# Side-chain swaps in a minibinder against a type I restriction enzyme R protein domain

## The starting interface

The starting design is a helical minibinder of 68 residues. Its target is a bacterial type I restriction enzyme R protein N-terminal domain-containing protein. All structures and binding outcomes here are computed, and none is measured.

Target sequence: MTNPNIKYPVKIISKNGHKYVFDPIRKKHIKLTPEEKVRQYFIQYLVEKKHYPIGLIGVEQKLPGKGKNFRTDIVIFSNLAKALMIIECKSEKIKITQSVFDQAAKYNMQFKANYLVVTNGINHYACKLNYSDKTYVFLNEIPEYNSINFAE

Starting design: MKEKIIRKLIEEGQFAKAMKIVREEGISEELEKRFKEASKKFSEMSPEEQKELFRNLLREFGFIEEEQ

Co-folded model of the target and the binder:
């Protein structure tokens, strides 16, 4: 039963013994996996609690990296389609350690986004990436969309 | 022509996809400035206000055609 005050509820259906979730960004039903569940609930959180415009959220987008295009998980775009934030979703079973985060940061720096988030649906960790010295600084929370610096 | 694709994506609320095509065509410095100025209030706009912003700016700069 969905909360009537939620604009983008996570809708799960069962068909032929398999579960599916509606993805409002790709506008289709996707087979429900543990990771897909985390992704869909995190998108809901961003839109409903952090005011991310759903039309500026991309899922499984390809971005240019080192010499070729690489698939990403969730990308948050500016209204000029500049990648502002990359979000990696893990299943709830994956503990997000410092090592996991360091690896994600090194991989995702190739996309030139300003922010990185890694989440397993239970915990989420956000950082601002610094490309001049290849470091990052943790943030206290997922930032509101309006606080993300578009000028960068 | 890509104008119809851009228009359709905007009406469907797929703003990032529309703007990826626009960027591939080339964004002038003036259009970039206009979008940056609008970004400060963008998340506070209703979905229809967001669509209208994209329609107006992209029409003004020639990426979608006028409705006759």
């Amino acid at each position: 039963m969905t909360n009537p005050n939620i604009k983008y509820p996570v809708k799960i259906i069962s068909k032929n013994g398999h579960k599916y979730v509606f993805d409002p960004i790709r506008k289709k039903h996707i087979k429900l996996t543990p990771e897909e569940k985390v992704r869909q609930y995190f998108i809901q959180y961003l839109v409903e609690k952090k005011h991310y415009p759903i039309g500026l959220i991309g899922v499984e987008q390809k971005l240019p990296g080192k010499g070729k295009n690489f698939r990403t998980d969730i990308v948050i775009f500016s209204n000029l389609a500049k990648a502002l934030m990359i979000i990696e979703c893990k299943s709830e079973k994956i503990k997000i350690t410092q090592s996991v985060f360091d690896q994600a940061a090194k991989y995702n720096m190739q996309f030139k986004a300003n922010y990185l988030v890694v989440t397993n649906g239970i915990n989420h960790y956000a950082c601002k990436l610094n490309y001049s010295d290849k470091t990052y600084v943790f943030l206290n929370e997922i930032p509101e969309y309006n606080s993300i610096n578009f000028a960068e | 022509m890509k104008e119809k694709i851009i228009r359709k994506l905007i009406e469907e609320g797929q703003f990032a996809k529309a703007m990826k095509i626009v960027r591939e065509e080339g964004i002038s410095e003036e259009l970039e400035k206009r979008f940056k100025e609008a970004s400060k209030k963008f998340s506070e706009m209703s979905p229809e206000e967001q669509k209208e912003l994209f329609r107006n700016l992209l029409r003004e700069f020639g990426f979608i055609e006028e409705e006759q």

On binder helix 2, F15 and A16 form backbone-to-backbone hydrogen bonds with target G55, K20 reaches target Q61 and F77, and M19 and R23 rest on the target loop spanning N79 to A81. Helix 3 meets that loop through F35 and K36, then continues toward target P53, L56, Y145, N146 and F150. On helix 4, F54 touches target N79.

Every swap is in the binder. Each variant is built on and compared with the incumbent, the best design up to that point.

## Helices 2 and 3 along the target loops

The first variant is M19I/E44Y. M19 lies against target L80, while E44 only grazes target N146. The pair is expected to weaken binding. I19 touches target L80 and A81, and Y44 hydrogen-bonds to target N146, but binder R23 and F54 lose their contacts. These losses may outweigh the gains, though neither swap is tested alone.

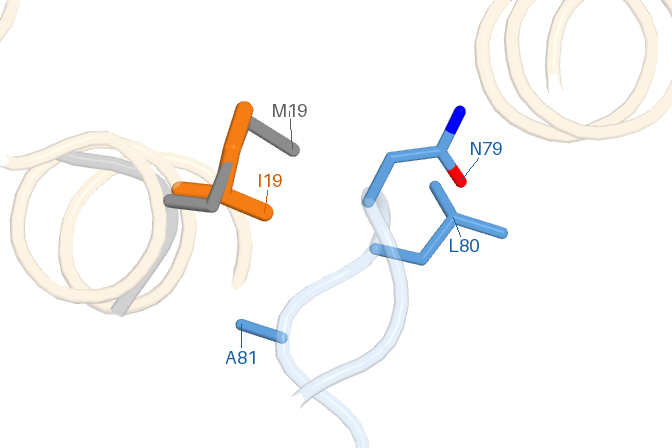
M19I near target N79, L80 and A81, with the old side chain in gray, the new one in orange and target residues in blue. Dashes in these pictures mark polar contacts in a single prediction; some don't hold up in repeat predictions, and the text doesn't count them.

K20D/F42Y changes a lysine that hydrogen-bonds to target Q61 and rests on F77, and a phenylalanine set against target P53 and L56. It probably impairs binding severely. D20 gives up the lysine's contacts, while Y42 keeps its packing, reaches target Y145 and hydrogen-bonds to target N79. Aspartate may be too short for position 20, or the added hydroxyl may be costly to bury.

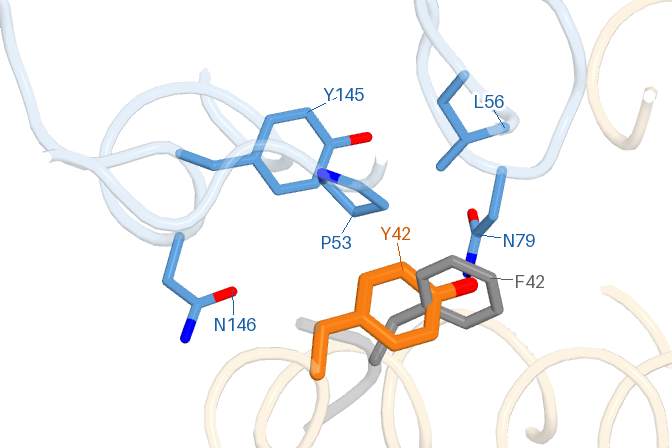
F42Y among target P53, L56, N79, Y145 and N146.

F35H replaces a helix 3 residue that covers target N79 and L80 and hydrogen-bonds to N79 through its backbone. It appears to impair binding. H35 retains only target L80, suggesting that a smaller, more polar ring fits this loop less well.

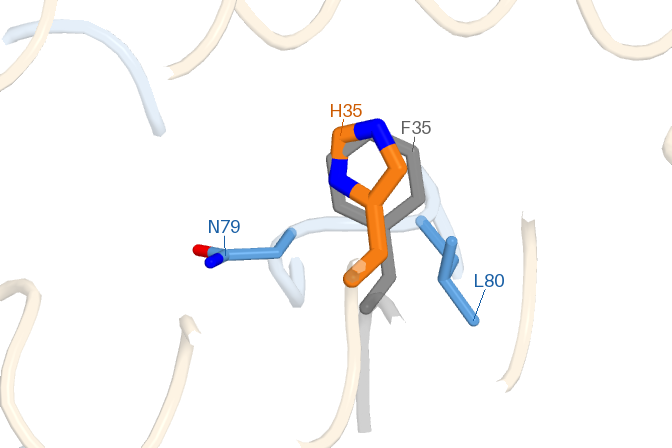
F35H beside target N79 and L80.

F15N alters a residue that both packs against target G55 and pairs with its backbone. The predicted result is poorer binding. N15 keeps the hydrogen bond but loses the packing. Glycine leaves the target backbone exposed, and a flat ring plausibly covers it better than a small amide.

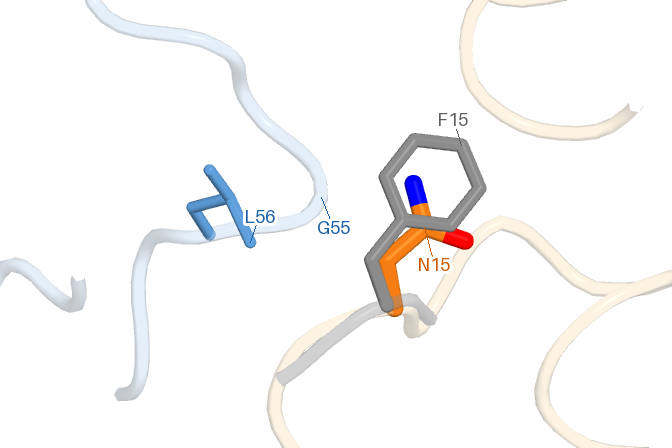
F15N beside target G55 and L56.

## The end of helix 3 and the edges of the site

In S43L, the original serine touches target Y145 and hydrogen-bonds to N146. Modelled binding is greatly impaired. L43 contacts target P53, Y145 and N146, but the hydrogen bond is gone. The end of helix 3 may sit too close to the target to accommodate leucine.

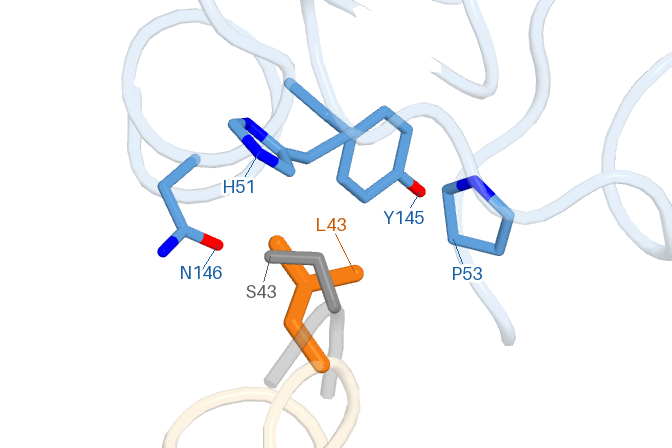
S43L among target H51, P53, Y145 and N146.

S43G/P47E changes the same serine along with a helix 4 proline that has no lasting target contact. The predicted outcome is a gain of affinity, and this variant becomes the incumbent. G43 hydrogen-bonds to target N146 through its backbone, E47 hydrogen-bonds to target Y8, and binder F15 now also touches target L56. Glycine may permit a closer approach while glutamate extends the interface, but their contributions are not separated.

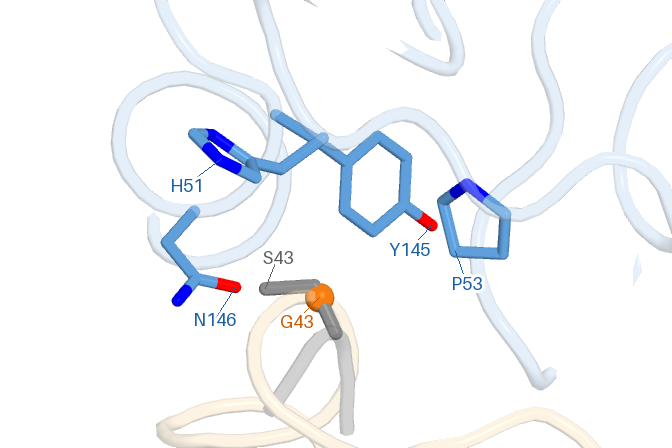
S43G among target H51, P53, Y145 and N146.

F35E/E47D replaces the ring on target N79 and L80 and shortens the glutamate that reaches target Y8. It is expected to weaken binding greatly. The model finds no reliable placement for the binder, so new contacts cannot be assigned. A charge against target L80 is a plausible cause, as is reduced reach at position 47.

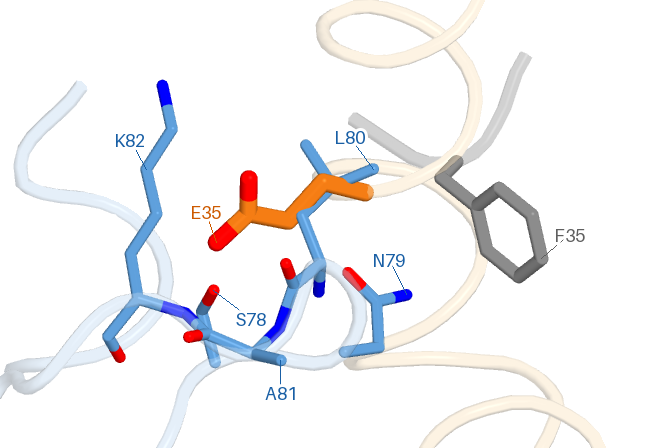
F35E near target N79, L80 and A81, with the variant superimposed on the earlier design's pose.

E12A/Q50E involves peripheral residues: E12 on helix 1 brushes target K27, and Q50 on helix 4 brushes target P53. It probably impairs binding substantially. Both replacements remain just as marginal, so the contacts do not explain the loss.

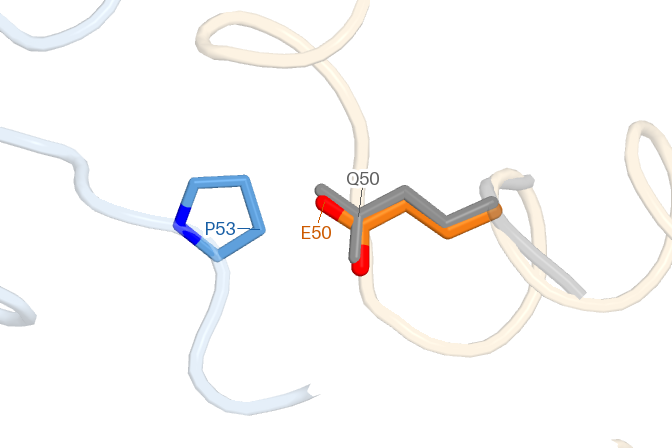
Q50E beside target P53.

## Helix 2 and the loop before it

R23W/E47L removes an arginine resting on target A81 and the glutamate bonded to target Y8. It appears to impair binding. W23 lies against target L80 and K82 and hydrogen-bonds to the L80 backbone, whereas L47 makes no stable contact. The added aromatic surface may not compensate for the lost bond to Y8.

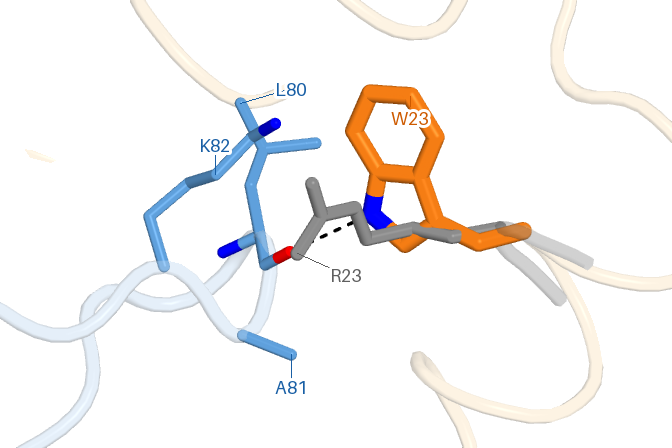
R23W beside target L80, A81 and K82.

G13Y/R23Y changes a loop glycine that skims target G55, together with the arginine on target A81. Poorer binding is predicted. Y13 meets target I54, Y23 packs against target L80 and bonds to its backbone, and binder E47 gains a salt bridge to target K7. However, binder A16 leaves target L56. Replacing a flexible glycine may disturb the start of helix 2, though the effect of Y23 cannot be separated out.

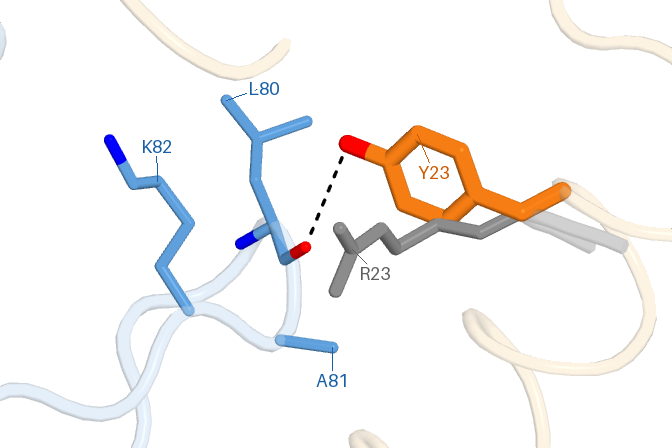
R23Y beside target L80, A81 and K82.

Q14E alters a loop residue in faint contact with target I25 and G55. Predicted binding is essentially preserved, and the incumbent stays. E14 forms a salt bridge with target K27, which may be worth little at an edge where water competes for both charges.

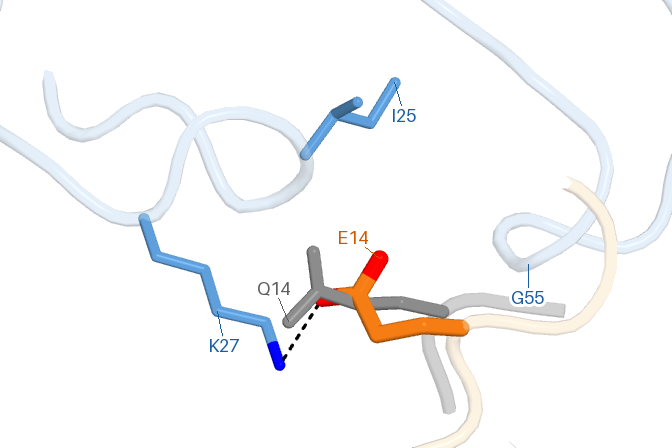
Q14E near target I25, K27 and G55.

K20Q/R23E replaces helix 2 residues that, in the incumbent, rest on target F77 and A81, respectively. The predicted outcome is a loss of affinity. Q20 hydrogen-bonds to target Q61 but leaves F77, and E23 hardly reaches target L80 or A81. The long hydrocarbon stems of lysine and arginine may supply packing that these replacements lack.

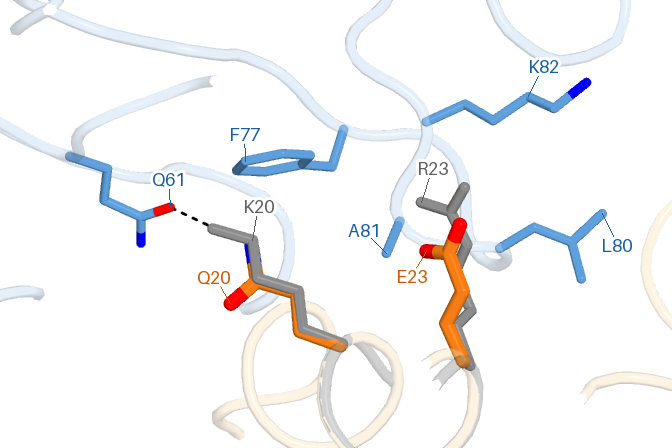
K20Q/R23E near target Q61, F77, L80, A81 and K82.

K20L/K40D changes the lysine on target F77 and a helix 3 lysine at the fringe of target N146. It is expected to leave binding about as is, and is not carried forward. L20 packs against target F77 and A81, while D40 bonds to target N146 through its backbone. This suggests that nonpolar contact matters more than positive charge at position 20, although the swaps could offset each other.

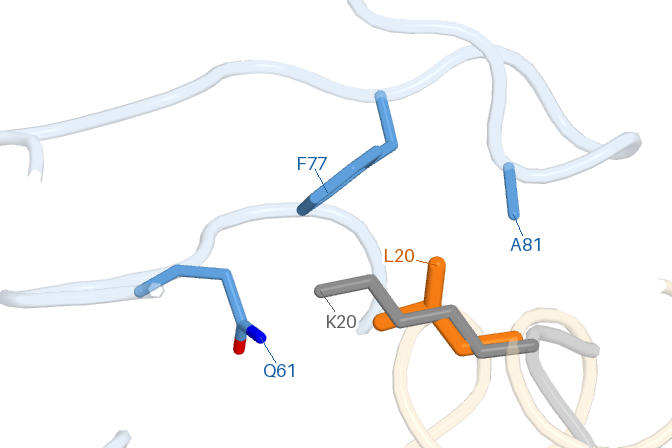
K20L near target Q61, F77 and A81.

## Helix 3 beside target N79

In S39T/E47A, the incumbent's serine has a backbone hydrogen bond to target N149, and its glutamate bonds to target Y8. The pair probably impairs binding. T39 keeps its backbone bond and adds a hydrogen bond to target N79, but A47 makes no persistent contact. As with E47L, the loss coincides with removal of the bond to Y8, which hints that this glutamate contributes.

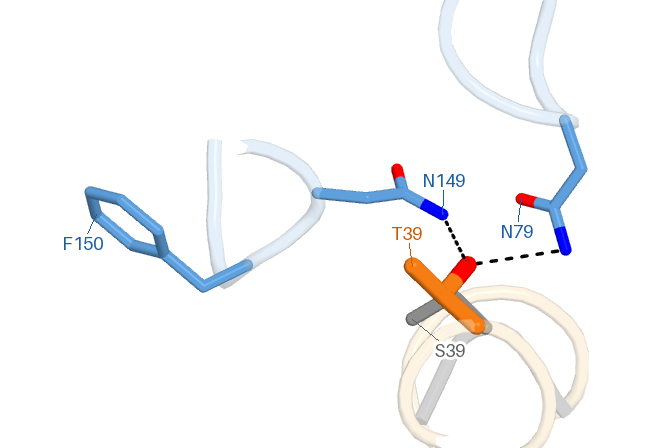
S39T near target N79, N149 and F150.

F35M again replaces the ring that covers target N79 and L80. It appears to have little effect on binding, and the incumbent is retained. M35 keeps the packing on both residues and the backbone hydrogen bond to N79. Set beside F35H, this suggests that a sizeable nonpolar side chain matters more than aromaticity.

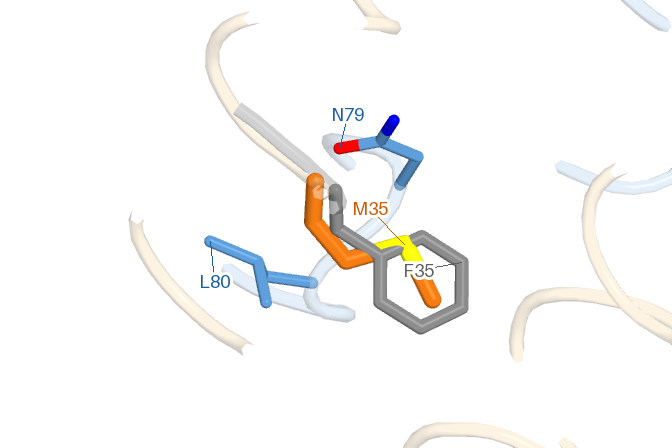
F35M beside target N79 and L80.

S39D changes only the serine whose backbone bonds to target N149. The prediction is improved binding, and the variant becomes the incumbent. D39 hydrogen-bonds to target Y145 and the N79 backbone and packs against both residues and N149. Binder M19 gains target A81 and binder E44 bonds to target N146, although binder F15 leaves target L56. The carboxylate probably suits this spot because it can accept hydrogen bonds from separate stretches of the target at once.

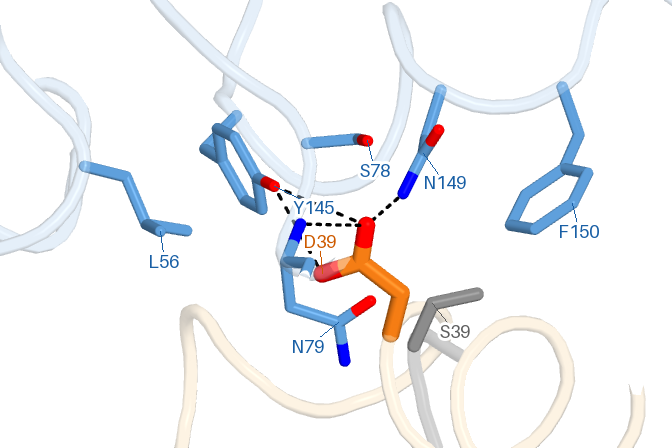
S39D among target N79, Y145, N149 and F150.

## Helix 2 and its neighbours

R23H replaces an arginine that now lies near the like charge of target K82. Modelled binding is roughly preserved, so the incumbent stands. H23 hydrogen-bonds to the target L80 backbone, but binder E32 loses its salt bridge to target K82. That loss may cancel the benefit of the new bond and the reduced repulsion.

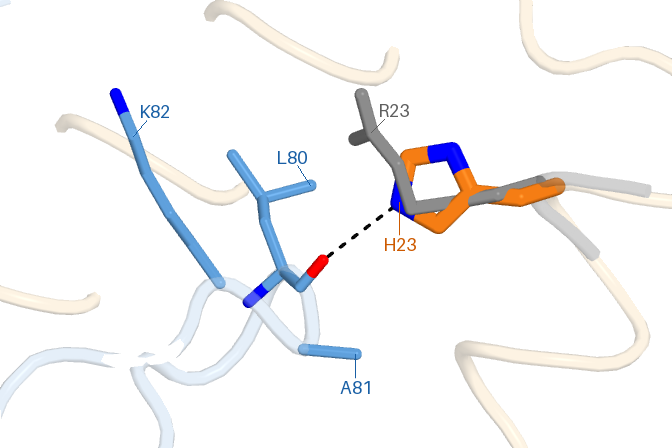
R23H beside target L80, A81 and K82.

F15N/F35V removes the rings lying on target G55 and on target N79 and L80. The predicted outcome is a large loss of affinity. N15 keeps its backbone bond and gains a hydrogen bond to target N79, but again loses the packing on G55. V35 still touches target N79 and L80, without the backbone bond. Binder M19 shifts from target L80 and A81 to N79, and binder K20 loses its bond to target Q61. Shrinking both side chains plausibly unsettles helix 2.

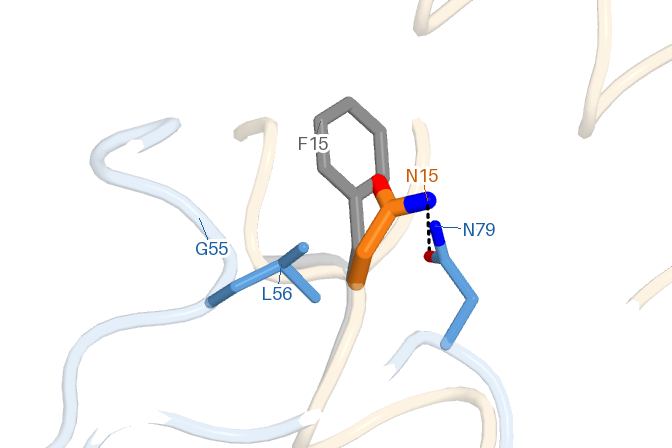
F15N near target G55, L56 and N79.

Q14W/M19L changes a glutamine that grazes target K27 and G55, and the methionine on target L80 and A81. It is expected to weaken binding sharply. No dependable bound arrangement emerges, so contacts offer no explanation. Tryptophan may crowd the edge, or branched leucine may fit less well than flexible methionine.

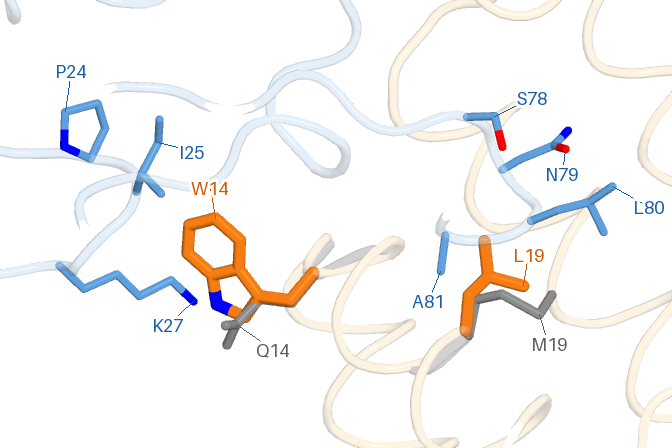
Q14W/M19L near target I25, K27, N79, L80 and A81.

## The final design and the target's preferences

The best design overall carries S39D/S43G/P47E. It is predicted to bind far better than the starting design, and its interface is modelled with confidence.

Final design: MKEKIIRKLIEEGQFAKAMKIVREEGISEELEKRFKEADKKFGEMSEEEQKELFRNLLREFGFIEEEQ

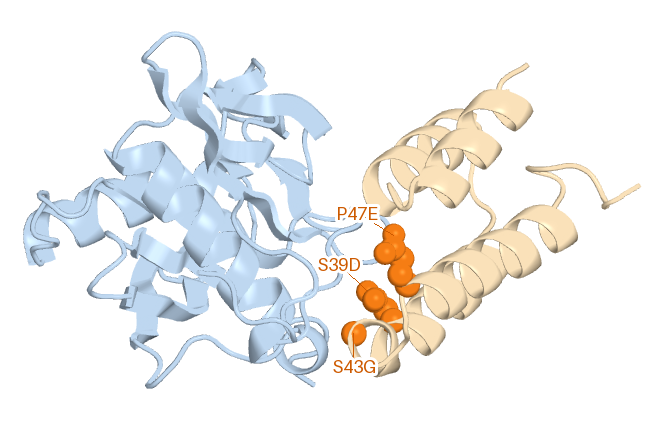
The final complex, with the target in pale blue, the binder in pale orange and the side chains that differ from the start as orange spheres.

The predictions favor nonpolar cover over the target's loops. Binder F15 lies on target G55, with its backbone and that of A16 paired to the glycine. Binder position 35 takes phenylalanine or methionine against target N79 and L80. Binder M19 and F42 are best retained, although their replacements are tested only alongside other swaps. Position 20 seems to need enough hydrocarbon to rest on target F77, as lysine or leucine provides.

Around this packing, the predictions favor aspartate at binder position 39, linking target N79 and Y145. They also favor glycine at 43, next to target N146, combined with glutamate at 47, reaching target Y8. Binder position 14 tolerates glutamate and position 23 tolerates histidine, neither with a predicted gain.

The predictions disfavor leucine-sized bulk at binder position 43, asparagine at 15 and histidine at 35. Variants that put a charged or small side chain at 35, or remove glutamate 47, also fare worse, though each contains another swap. Extra contacts at the edges are no guarantee of better predicted binding, particularly when existing packing or hydrogen bonds are lost in exchange.